Engineer: The target is a leucine-rich repeat domain-containing protein from Eubacteriales, possibly just one domain of it. Its site is mostly strands and loops, mixing aromatic, polar and charged side chains.

The target sequence is: MRKIICIQISILLLFCGCTQKETTKQDFEYYKTSGYNYTLKDGKAVLIEKTVNKDDVIVILPDEIDGYPVIGIGRYHYTFIYGETTRGMFENNESIKTVVLPSKLKMIDSQVFNWSSIQCIEFPNTLCNVEQFALSSCAYLTDVKFGEGLKTISMGMFSHCTALGEISLPKSIEKIASYAFEGCESLEKIVIYNNCVEIDDTAFEGCDKLTIYGIKGSYAEQYANEHNIPFMEIKE

The starting minibinder, 74 residues long, is: MTKEEVEELREAFKEAFEAAQDLVSFQSMKILAENPGSEEIMEALALLQRDFNKADYNLKRAATAFLDELEEAA

Co-folded model of the target and the binder:
């Protein structure tokens, strides 16, 4: 039953896409406020755009908007010559140094901080979903603190974070996806507390200064040996 | 070039790079809408996004270095 419904929905979307204009047209419902635009799903808000004070250096995101808890940071619609596209909320933001994330944040959408000037970020324990390239090309990022809710360092999540010198992954991290730290040219130390973390072959491509710190006998040690990356044992 | 002219060129490069990002996002959204739920398509688009991000990174670094040299000469 679910398979048949999904197939029929897919077929309808294909026919709509094949027979209509080349521009992407979405009925995108969002709510405007004086400071932020947001989308609403099941009584919970996803912030998509900061509409005032766009050159703020310190951004404090609200825990609630219009009485709804903020559980996400997303993407906003932007009009260009071929139609509507989307951009991450802080994508290409050259002013931001620090963001204070909502205390109940659960998700960060793709490329939300792509090419931002962010220098430090602390993820709340509620954060469990960070989409691909969320902090890619954050050339000034040096300080990342994780909560305990995130299980995956997603594809390209820290790709080309060229100022990142060290990072510690909490025990909750079970997977480091493809290109997660690609081009982290300054990365000298990653601490991996999970014994059984799955690490993609490409996760540290271009990390020529890296030493992996992990538990003896762990998958992290096996990975380090297989990829000729120096390994240092951490004490439990 | 004057410092004002260098700054106009810097803004022109910035606009061009952002337009390229917008084009990639637009095409990806269109392809995903035409192929909903396809893991193969999602993986292919993710790899293309990675290739674009790498090229974009290299170009932005080169452009910034060139513009900085022009500004110092102004």
């Amino acid at each position: 039953m679910r398979k048949i419904i999904c197939i029929q929905i897919s077929i309808l979307l294909l026919f709509c896409g094949c027979t209509q204009k080349e521009t992407t047209k979405q009925d995108f419902e969002y709510y405007k406020t004086s400071g932020y635009n947001y989308t609403l799903k099941d009584g919970k808000a996803v912030l998509i755009e900061k509409t005032v004070n766009k050159d703020d250096v310190i951004v404090i995101l609200p825990d609630e908007i219009d009485g709804y808890p903020v559980i996400g940071i997303g993407r906003y619609h932007y009009t260009f010559i071929y139609g509507e596209t989307t951009r991450g909320m802080f994508e290409n933001n050259e002013s931001i140094k620090t963001v204070v994330l909502p205390s109940k944040l659960k998700m960060i959408d793709s490329q939300v901080f792509n090419w931002s000037s962010i220098q430090c970020i602390e993820f709340p324990n509620t954060l469990c979903n960070v989409e691909q390239f969320a902090l890619s090309s954050c050339a000034y990022l040096t300080d990342v603190k994780f909560g305990e809710g995130l299980k995956t360092i997603s594809m390209g999540m820290f790709s080309h974070c060229t100022a990142l010198g060290e990072i510690s992954l909490p025990k909750s991290i079970e997977k480091i996806a493809s290109y997660a730290f690609e081009g982290c040219e300054s990365l000298e130390k990653i601490v991996i507390y999970n014994n059984c973390v799955e690490i993609d072959d490409t996760a540290f491509e271009g990390c020529d200064k890296l030493t992996i710190y992990g538990i003896k006998g762990s998958y992290a040690e096996q990975y380090a040996n297989e990829h000729n990356i120096p390994f240092m044992e951490i004490k439990e | 070039m004057t410092k004002e002219e260098v700054e106009e060129l810097r803004e022109a490069f910035k606009e061009a790079f952002e337009a390229a990002q917008d084009l990639v996002s637009f095409q990806s959204m269109k392809i995903l809408a035409e192929n909903p739920g396809s893991e193969e398509i999602m993986e292919a688009l993710a790899l293309l996004q990675r290739d674009f991000n790498k090229a974009d990174y290299n170009l932005k670094r080169a452009a910034t270095a060139f513009l900085d040299e022009l500004e110092e000469a102004a």

Analyst: Two binder helices meet that site. All structures and outcomes here are model predictions, untested by experiment. Each mutant is made from and compared with the reference, the best design so far.

Engineer: Binder Glu34, in helix 1, has no lasting target contact. What does Glu34 to Val do?

Analyst: It scores far below the reference, and no reliable pose emerges. The contacts don't explain this, though valine's low helix propensity may contribute.

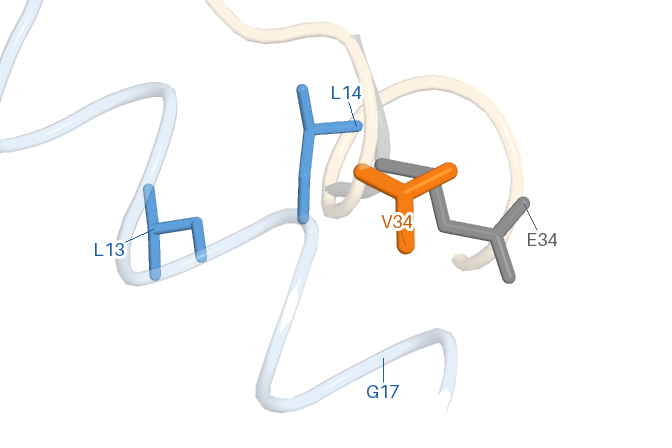
Glu34 to Val is overlaid on the reference pose, with the old side chain gray, the new one orange, and target Leu13, Leu14 and Gly17 blue. These views use one predicted model apiece and draw its polar contacts as dashes; a bond that most other predictions lack is treated as absent in the text.

Engineer: Binder Met29 rests against target Thr85 and Thr86. What about Met29 to His?

Analyst: The calculation strongly disfavors it and cannot place the binder with confidence. A rigid ring probably fits that strand less well than a flexible chain.

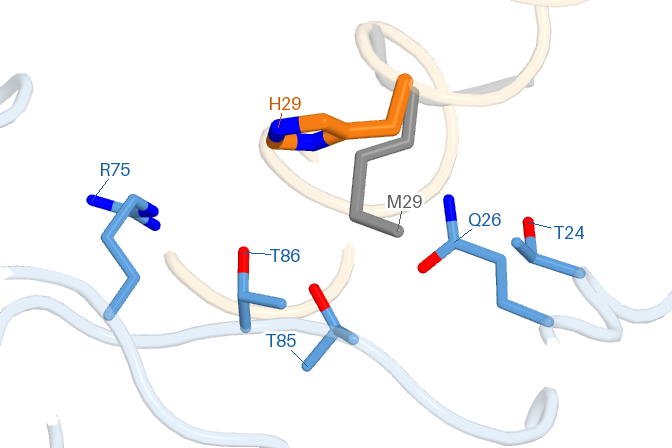
Met29 to His is overlaid on the reference pose near target Thr85 and Thr86.

Engineer: In helix 2, binder Lys60 lies against target Trp115. How does Lys60 to Arg fare?

Analyst: It is predicted to bind better and becomes the reference. Arginine keeps the tryptophan contact and hydrogen-bonds to target Asn92, while a shifted pose lets binder Gln21 bond to target Glu91. Its flat guanidinium group likely suits a spot offering both an aromatic ring and a polar partner.

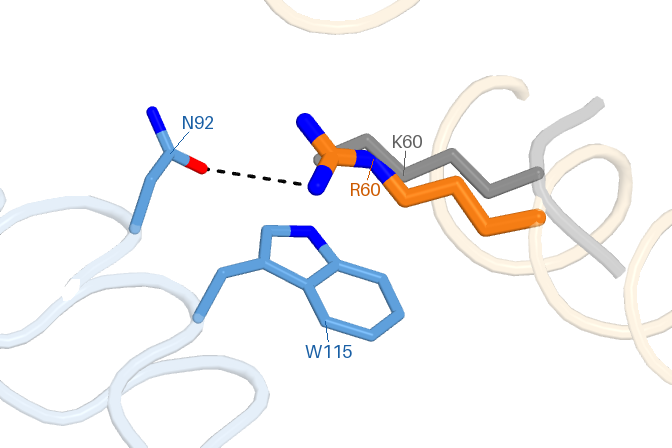
Lys60 to Arg is shown with target Asn92 and Trp115.

Engineer: Suppose Met29 to Ser comes with Arg60 to Leu, changing the binder's contacts with both the threonine pair and that tryptophan site?

Analyst: The modelled interaction gets much weaker, with no dependable pose. Both shorter side chains may lose their reach, but their effects can't be separated.

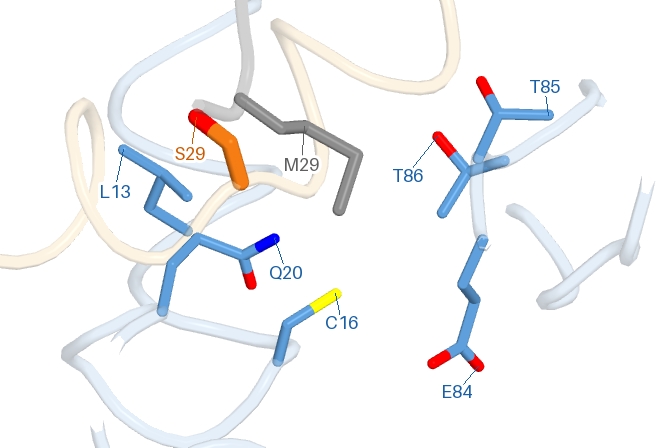
Met29 to Ser is overlaid on the reference pose near target Glu84, Thr85 and Thr86.

Engineer: And Arg60 to Tyr alone, where the binder meets target Asn92 and Trp115?

Analyst: That scores far below the reference. Tyrosine still touches Trp115 but loses the Asn92 bond. The pose moves, breaking hydrogen bonds from binder Gln21, Gln49 and Asp56 and bringing binder Glu18 near the like-charged target Glu94. Packing alone seems insufficient here.

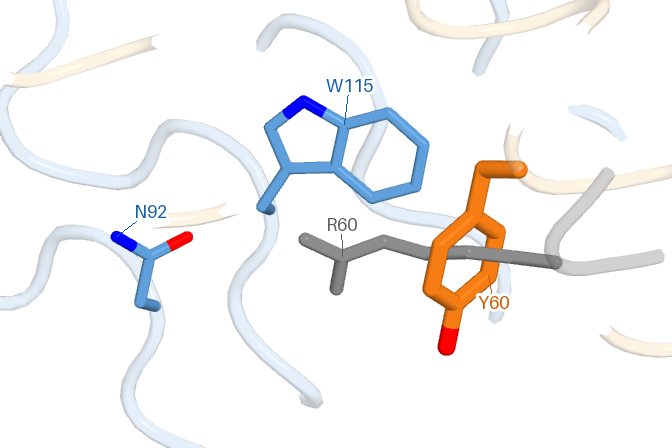
Arg60 to Tyr appears beside target Asn92 and Trp115.

Engineer: Binder Gln21 hydrogen-bonds to target Glu91 and Asn92. What happens with Gln21 to Lys?

Analyst: The mutant is predicted to bind much worse. Lysine gains a salt bridge to target Glu91 and bonds to Gln111 and Asn114, but the pose shifts, and binder positions 21 and 60 both lose their bonds to target Asn92. That network may matter more than an added charge pair.

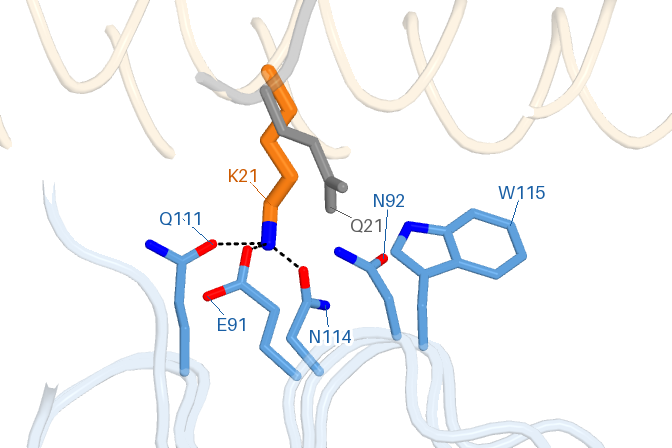
Gln21 to Lys is shown among target Glu91, Asn92, Gln111 and Asn114.

Engineer: Binder Ala33 makes no consistent target contact. Does Ala33 to Ile matter?

Analyst: It scores level with the reference and isn't kept. Isoleucine finds no steady partner either, which may be why. As the pose adjusts, binder Met29 reaches target Glu84, while binder Ser25 loses its bond to target Thr85.

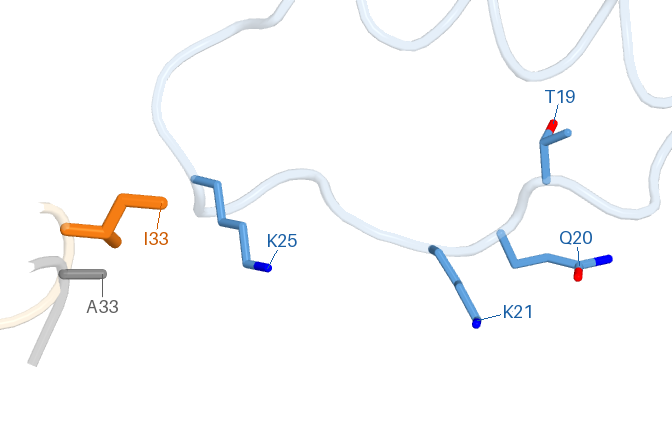
Ala33 to Ile appears with target Thr19, Gln20, Lys21 and Lys25.

Engineer: In helix 2, binder Ala46 only grazes target Gln132 and Met155. What about Ala46 to Gly?

Analyst: The calculation favors it, making it the new reference. Glycine itself makes little contact, but the binder resettles, with its Leu47 against target Met155 and its Gln49 against target Gln111. Although glycine usually destabilizes helices, removing the methyl group may let its neighbors fit more closely.

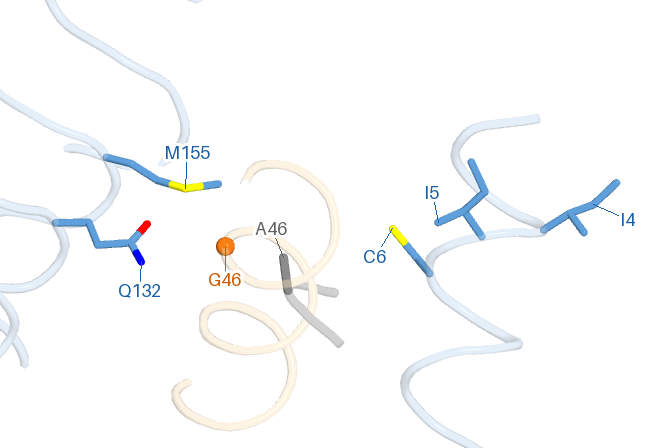
Ala46 to Gly is shown with target Gln132 and Met155.

Engineer: Binder Ser25 hydrogen-bonds to target Thr85 and Thr86, including the latter's backbone. How does Ser25 to Tyr do?

Analyst: Predicted binding is far worse, and the binder's placement becomes uncertain. A bulky, rigid ring probably cannot fit so near the strand.

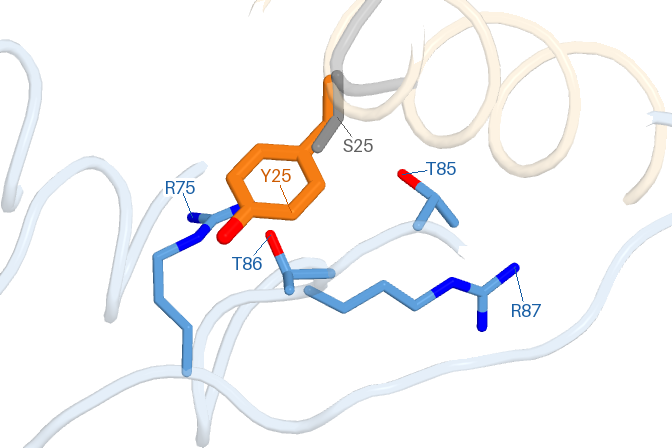
Ser25 to Tyr is overlaid on the reference pose near target Thr85, Thr86 and Arg87.

Engineer: Take Arg50 to His with Tyr57 to Phe. Binder Arg50 lies against target Phe133 and Tyr179 and forms salt bridges with Glu182 and Glu205. Binder Tyr57 touches target Trp115, His160 and Thr162.

Analyst: The modelled interaction gets stronger, and both mutations enter the reference. Histidine keeps the aromatic contacts, and touches and hydrogen-bonds to target Glu182. Phenylalanine keeps tyrosine's partners, while binder Leu47 leaves target Met155. The two salt bridges and the hydroxyl appear dispensable, but neither mutation can be credited alone.

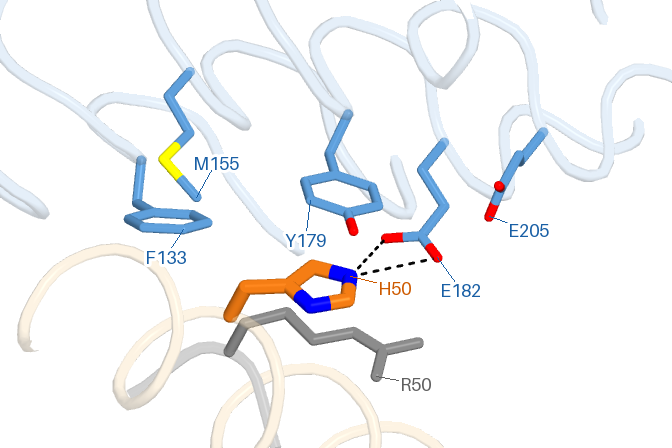
Arg50 to His appears among target Phe133, Tyr179, Glu182 and Glu205.

Engineer: Back at binder Met29, against target Thr85 and Thr86, what does Met29 to Gln give?

Analyst: Predicted binding is about the same, so methionine stays. Glutamine touches and hydrogen-bonds to both threonines, while the shifted pose costs binder Ser25 a bond to target Thr86. A flexible chain of similar length seems to suffice, even a polar one.

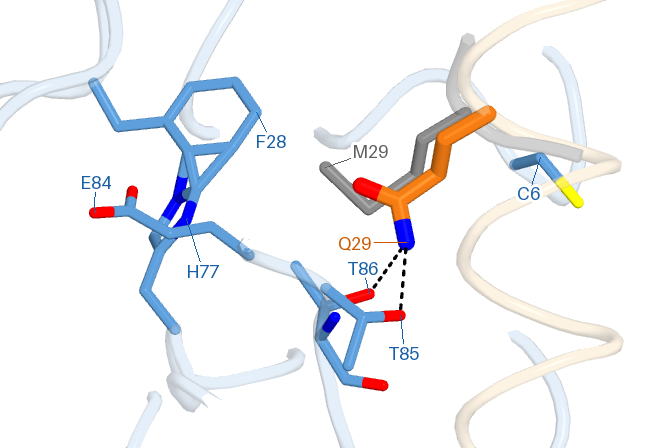
Met29 to Gln is shown with target Glu84, Thr85 and Thr86.

Engineer: Binder Glu18 leans on target Asn92, and binder Val24 has no regular target partner. What about Glu18 to Ile with Val24 to Ala?

Analyst: The calculation has no real preference, and the reference stands. Isoleucine keeps the Asn92 contact, alanine just brushes target Phe15, and binder Asp22 loses contact with target Tyr78. The charge at binder position 18 may be unnecessary.

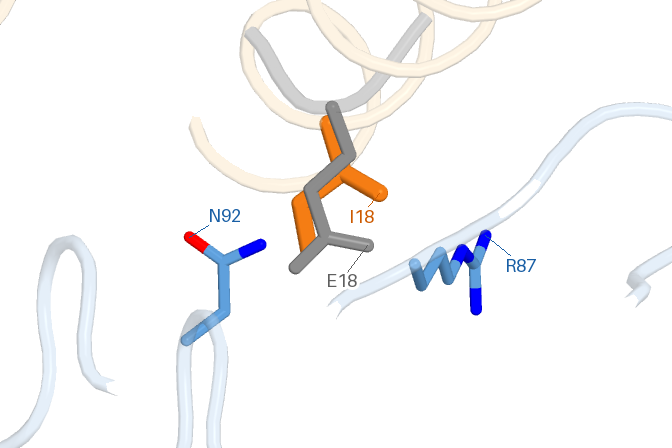
Glu18 to Ile appears beside target Arg87 and Asn92.

Engineer: Binder Leu23 nestles against target Leu14, Phe80 and Tyr82. How does Leu23 to Ile compare?

Analyst: It scores below the reference. Isoleucine retains only Tyr82, and the pose moves. Despite some new contacts, binder Lys14 loses its salt bridge to target Glu94, and binder Gln21 its bond to target Asn92. Branching nearer the backbone probably fits this hydrophobic patch less well.

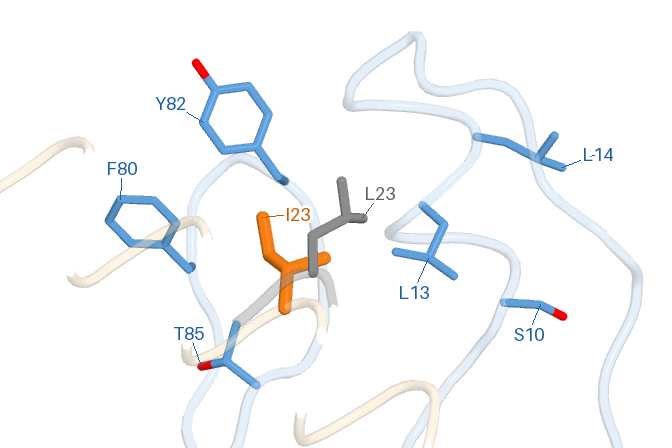
Leu23 to Ile is shown with target Leu14, Phe80 and Tyr82.

Engineer: Consider Asp22 to Glu with Gln49 to Asn. Binder Asp22 touches target Tyr78, Phe80 and Thr85, with a backbone hydrogen bond to Thr85 and a salt bridge to Arg87. Binder Gln49 bonds to target Gln111 and lies against it and Phe133.

Analyst: This pair is strongly disfavored by the calculation. Glutamate keeps aspartate's contacts and adds a bond to target Tyr78, but asparagine hardly reaches the target. In the shifted pose, binder Ser25 also loses two bonds to the threonines. Side-chain length likely matters, though either mutation could be responsible.

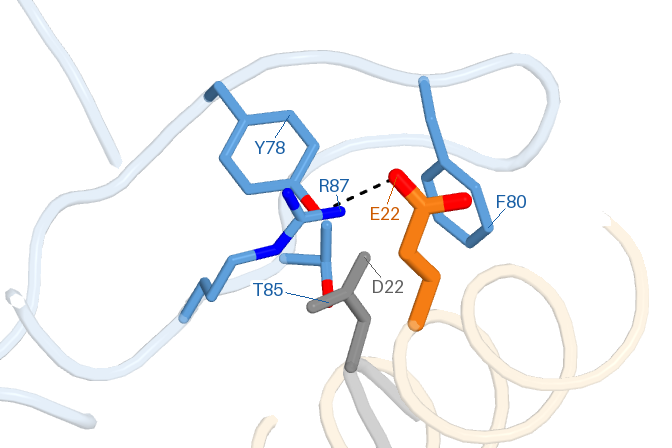
Asp22 to Glu appears among target Tyr78, Phe80, Thr85 and Arg87.

Engineer: What about Ser25 to Lys with Gly46 to Ala? The serine bonds to target Thr85 and Thr86, and the glycine skims target Gln132, Phe133 and Met155.

Analyst: The modelled interaction is essentially unchanged, so neither is kept. Lysine retains the bond to the target's Thr86 backbone and adds a salt bridge to Glu91. Alanine meets target Met155, and binder Gln49 loses its bond to target Gln111. Lysine can presumably bend where tyrosine cannot, and it may offset a cost of restoring alanine.

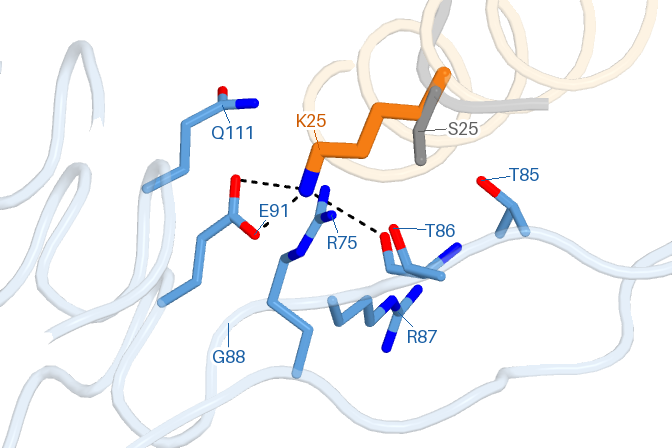
Ser25 to Lys is shown with target Thr85, Thr86 and Glu91.

Engineer: Binder Phe26 sits against target Thr23, Phe80 and Tyr82, with a backbone hydrogen bond to Thr85. What does Phe26 to Leu do?

Analyst: It scores about even with the reference, which stays. Leucine keeps both aromatic partners and the backbone bond. As the pose shifts, binder Glu18 gains a salt bridge to target Arg87, while binder Asp22 and Ser25 each lose a hydrogen bond. Hydrophobic bulk seems enough here without a ring.

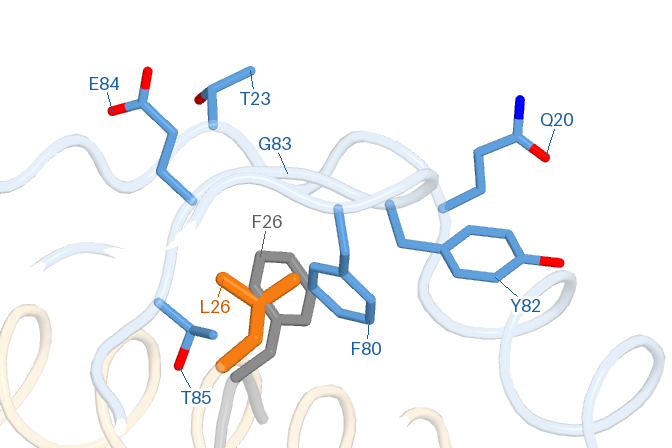
Phe26 to Leu appears with target Thr23, Phe80, Tyr82 and Thr85.

Engineer: And Phe26 to Tyr, starting from those same phenylalanine contacts?

Analyst: It is predicted to bind about equally well and isn't carried forward. Tyrosine loses target Thr23 but keeps the other contacts and adds a hydrogen bond to the target's Tyr82 backbone, perhaps an even trade.

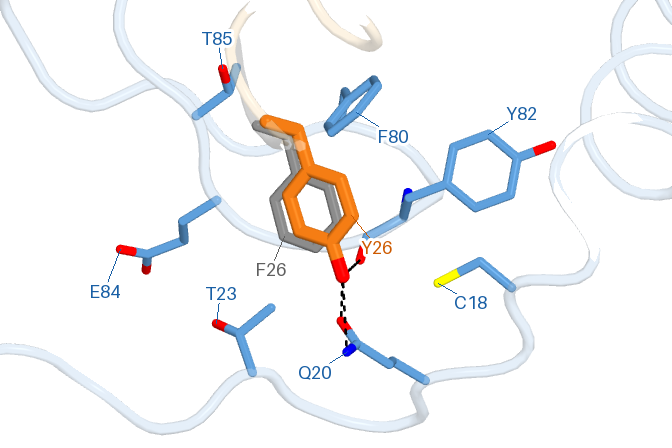
Phe26 to Tyr is shown beside target Thr23, Phe80, Tyr82 and Thr85.

Engineer: Which design is best overall?

Analyst: The one carrying Ala46 to Gly, Arg50 to His, Tyr57 to Phe and Lys60 to Arg. It scores far above the start, and its interface is confidently predicted.

Its sequence is: MTKEEVEELREAFKEAFEAAQDLVSFQSMKILAENPGSEEIMEALGLLQHDFNKADFNLRRAATAFLDELEEAA

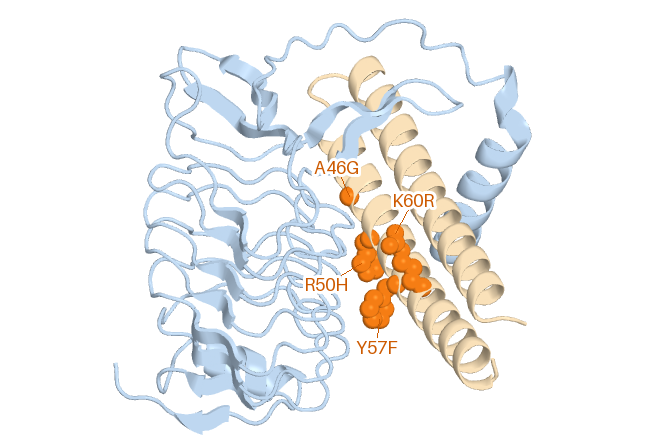
The whole final complex shows the target in pale blue and the binder in pale orange, with side chains that differ from the start as orange spheres.

Engineer: So what does this target want from a binder?

Analyst: On binder helix 1, the predictions favor Gln21 bonding to target Glu91 and Asn92, Asp22 pairing with target Arg87, and Leu23 and a large hydrophobic residue at 26 covering target Phe80 and Tyr82. Along the target's threonines, they favor serine at binder position 25, or possibly lysine, and flexible methionine or glutamine at 29.

On binder helix 2, they favor glycine at 46, Gln49 reaching target Gln111, and, judged as a pair, His50 against target Phe133 and Tyr179 with Phe57 against target Trp115. Binder position 60 does best with arginine, which combines packing on that tryptophan with a bond to target Asn92.

The calculations argue against tyrosine at binder positions 25 or 60, histidine at 29, lysine at 21, isoleucine at 23 and valine at 34, and against combining Ser29 with Leu60 or Glu22 with Asn49. Overall, they favor side chains whose shape and reach preserve the neighboring hydrogen bonds.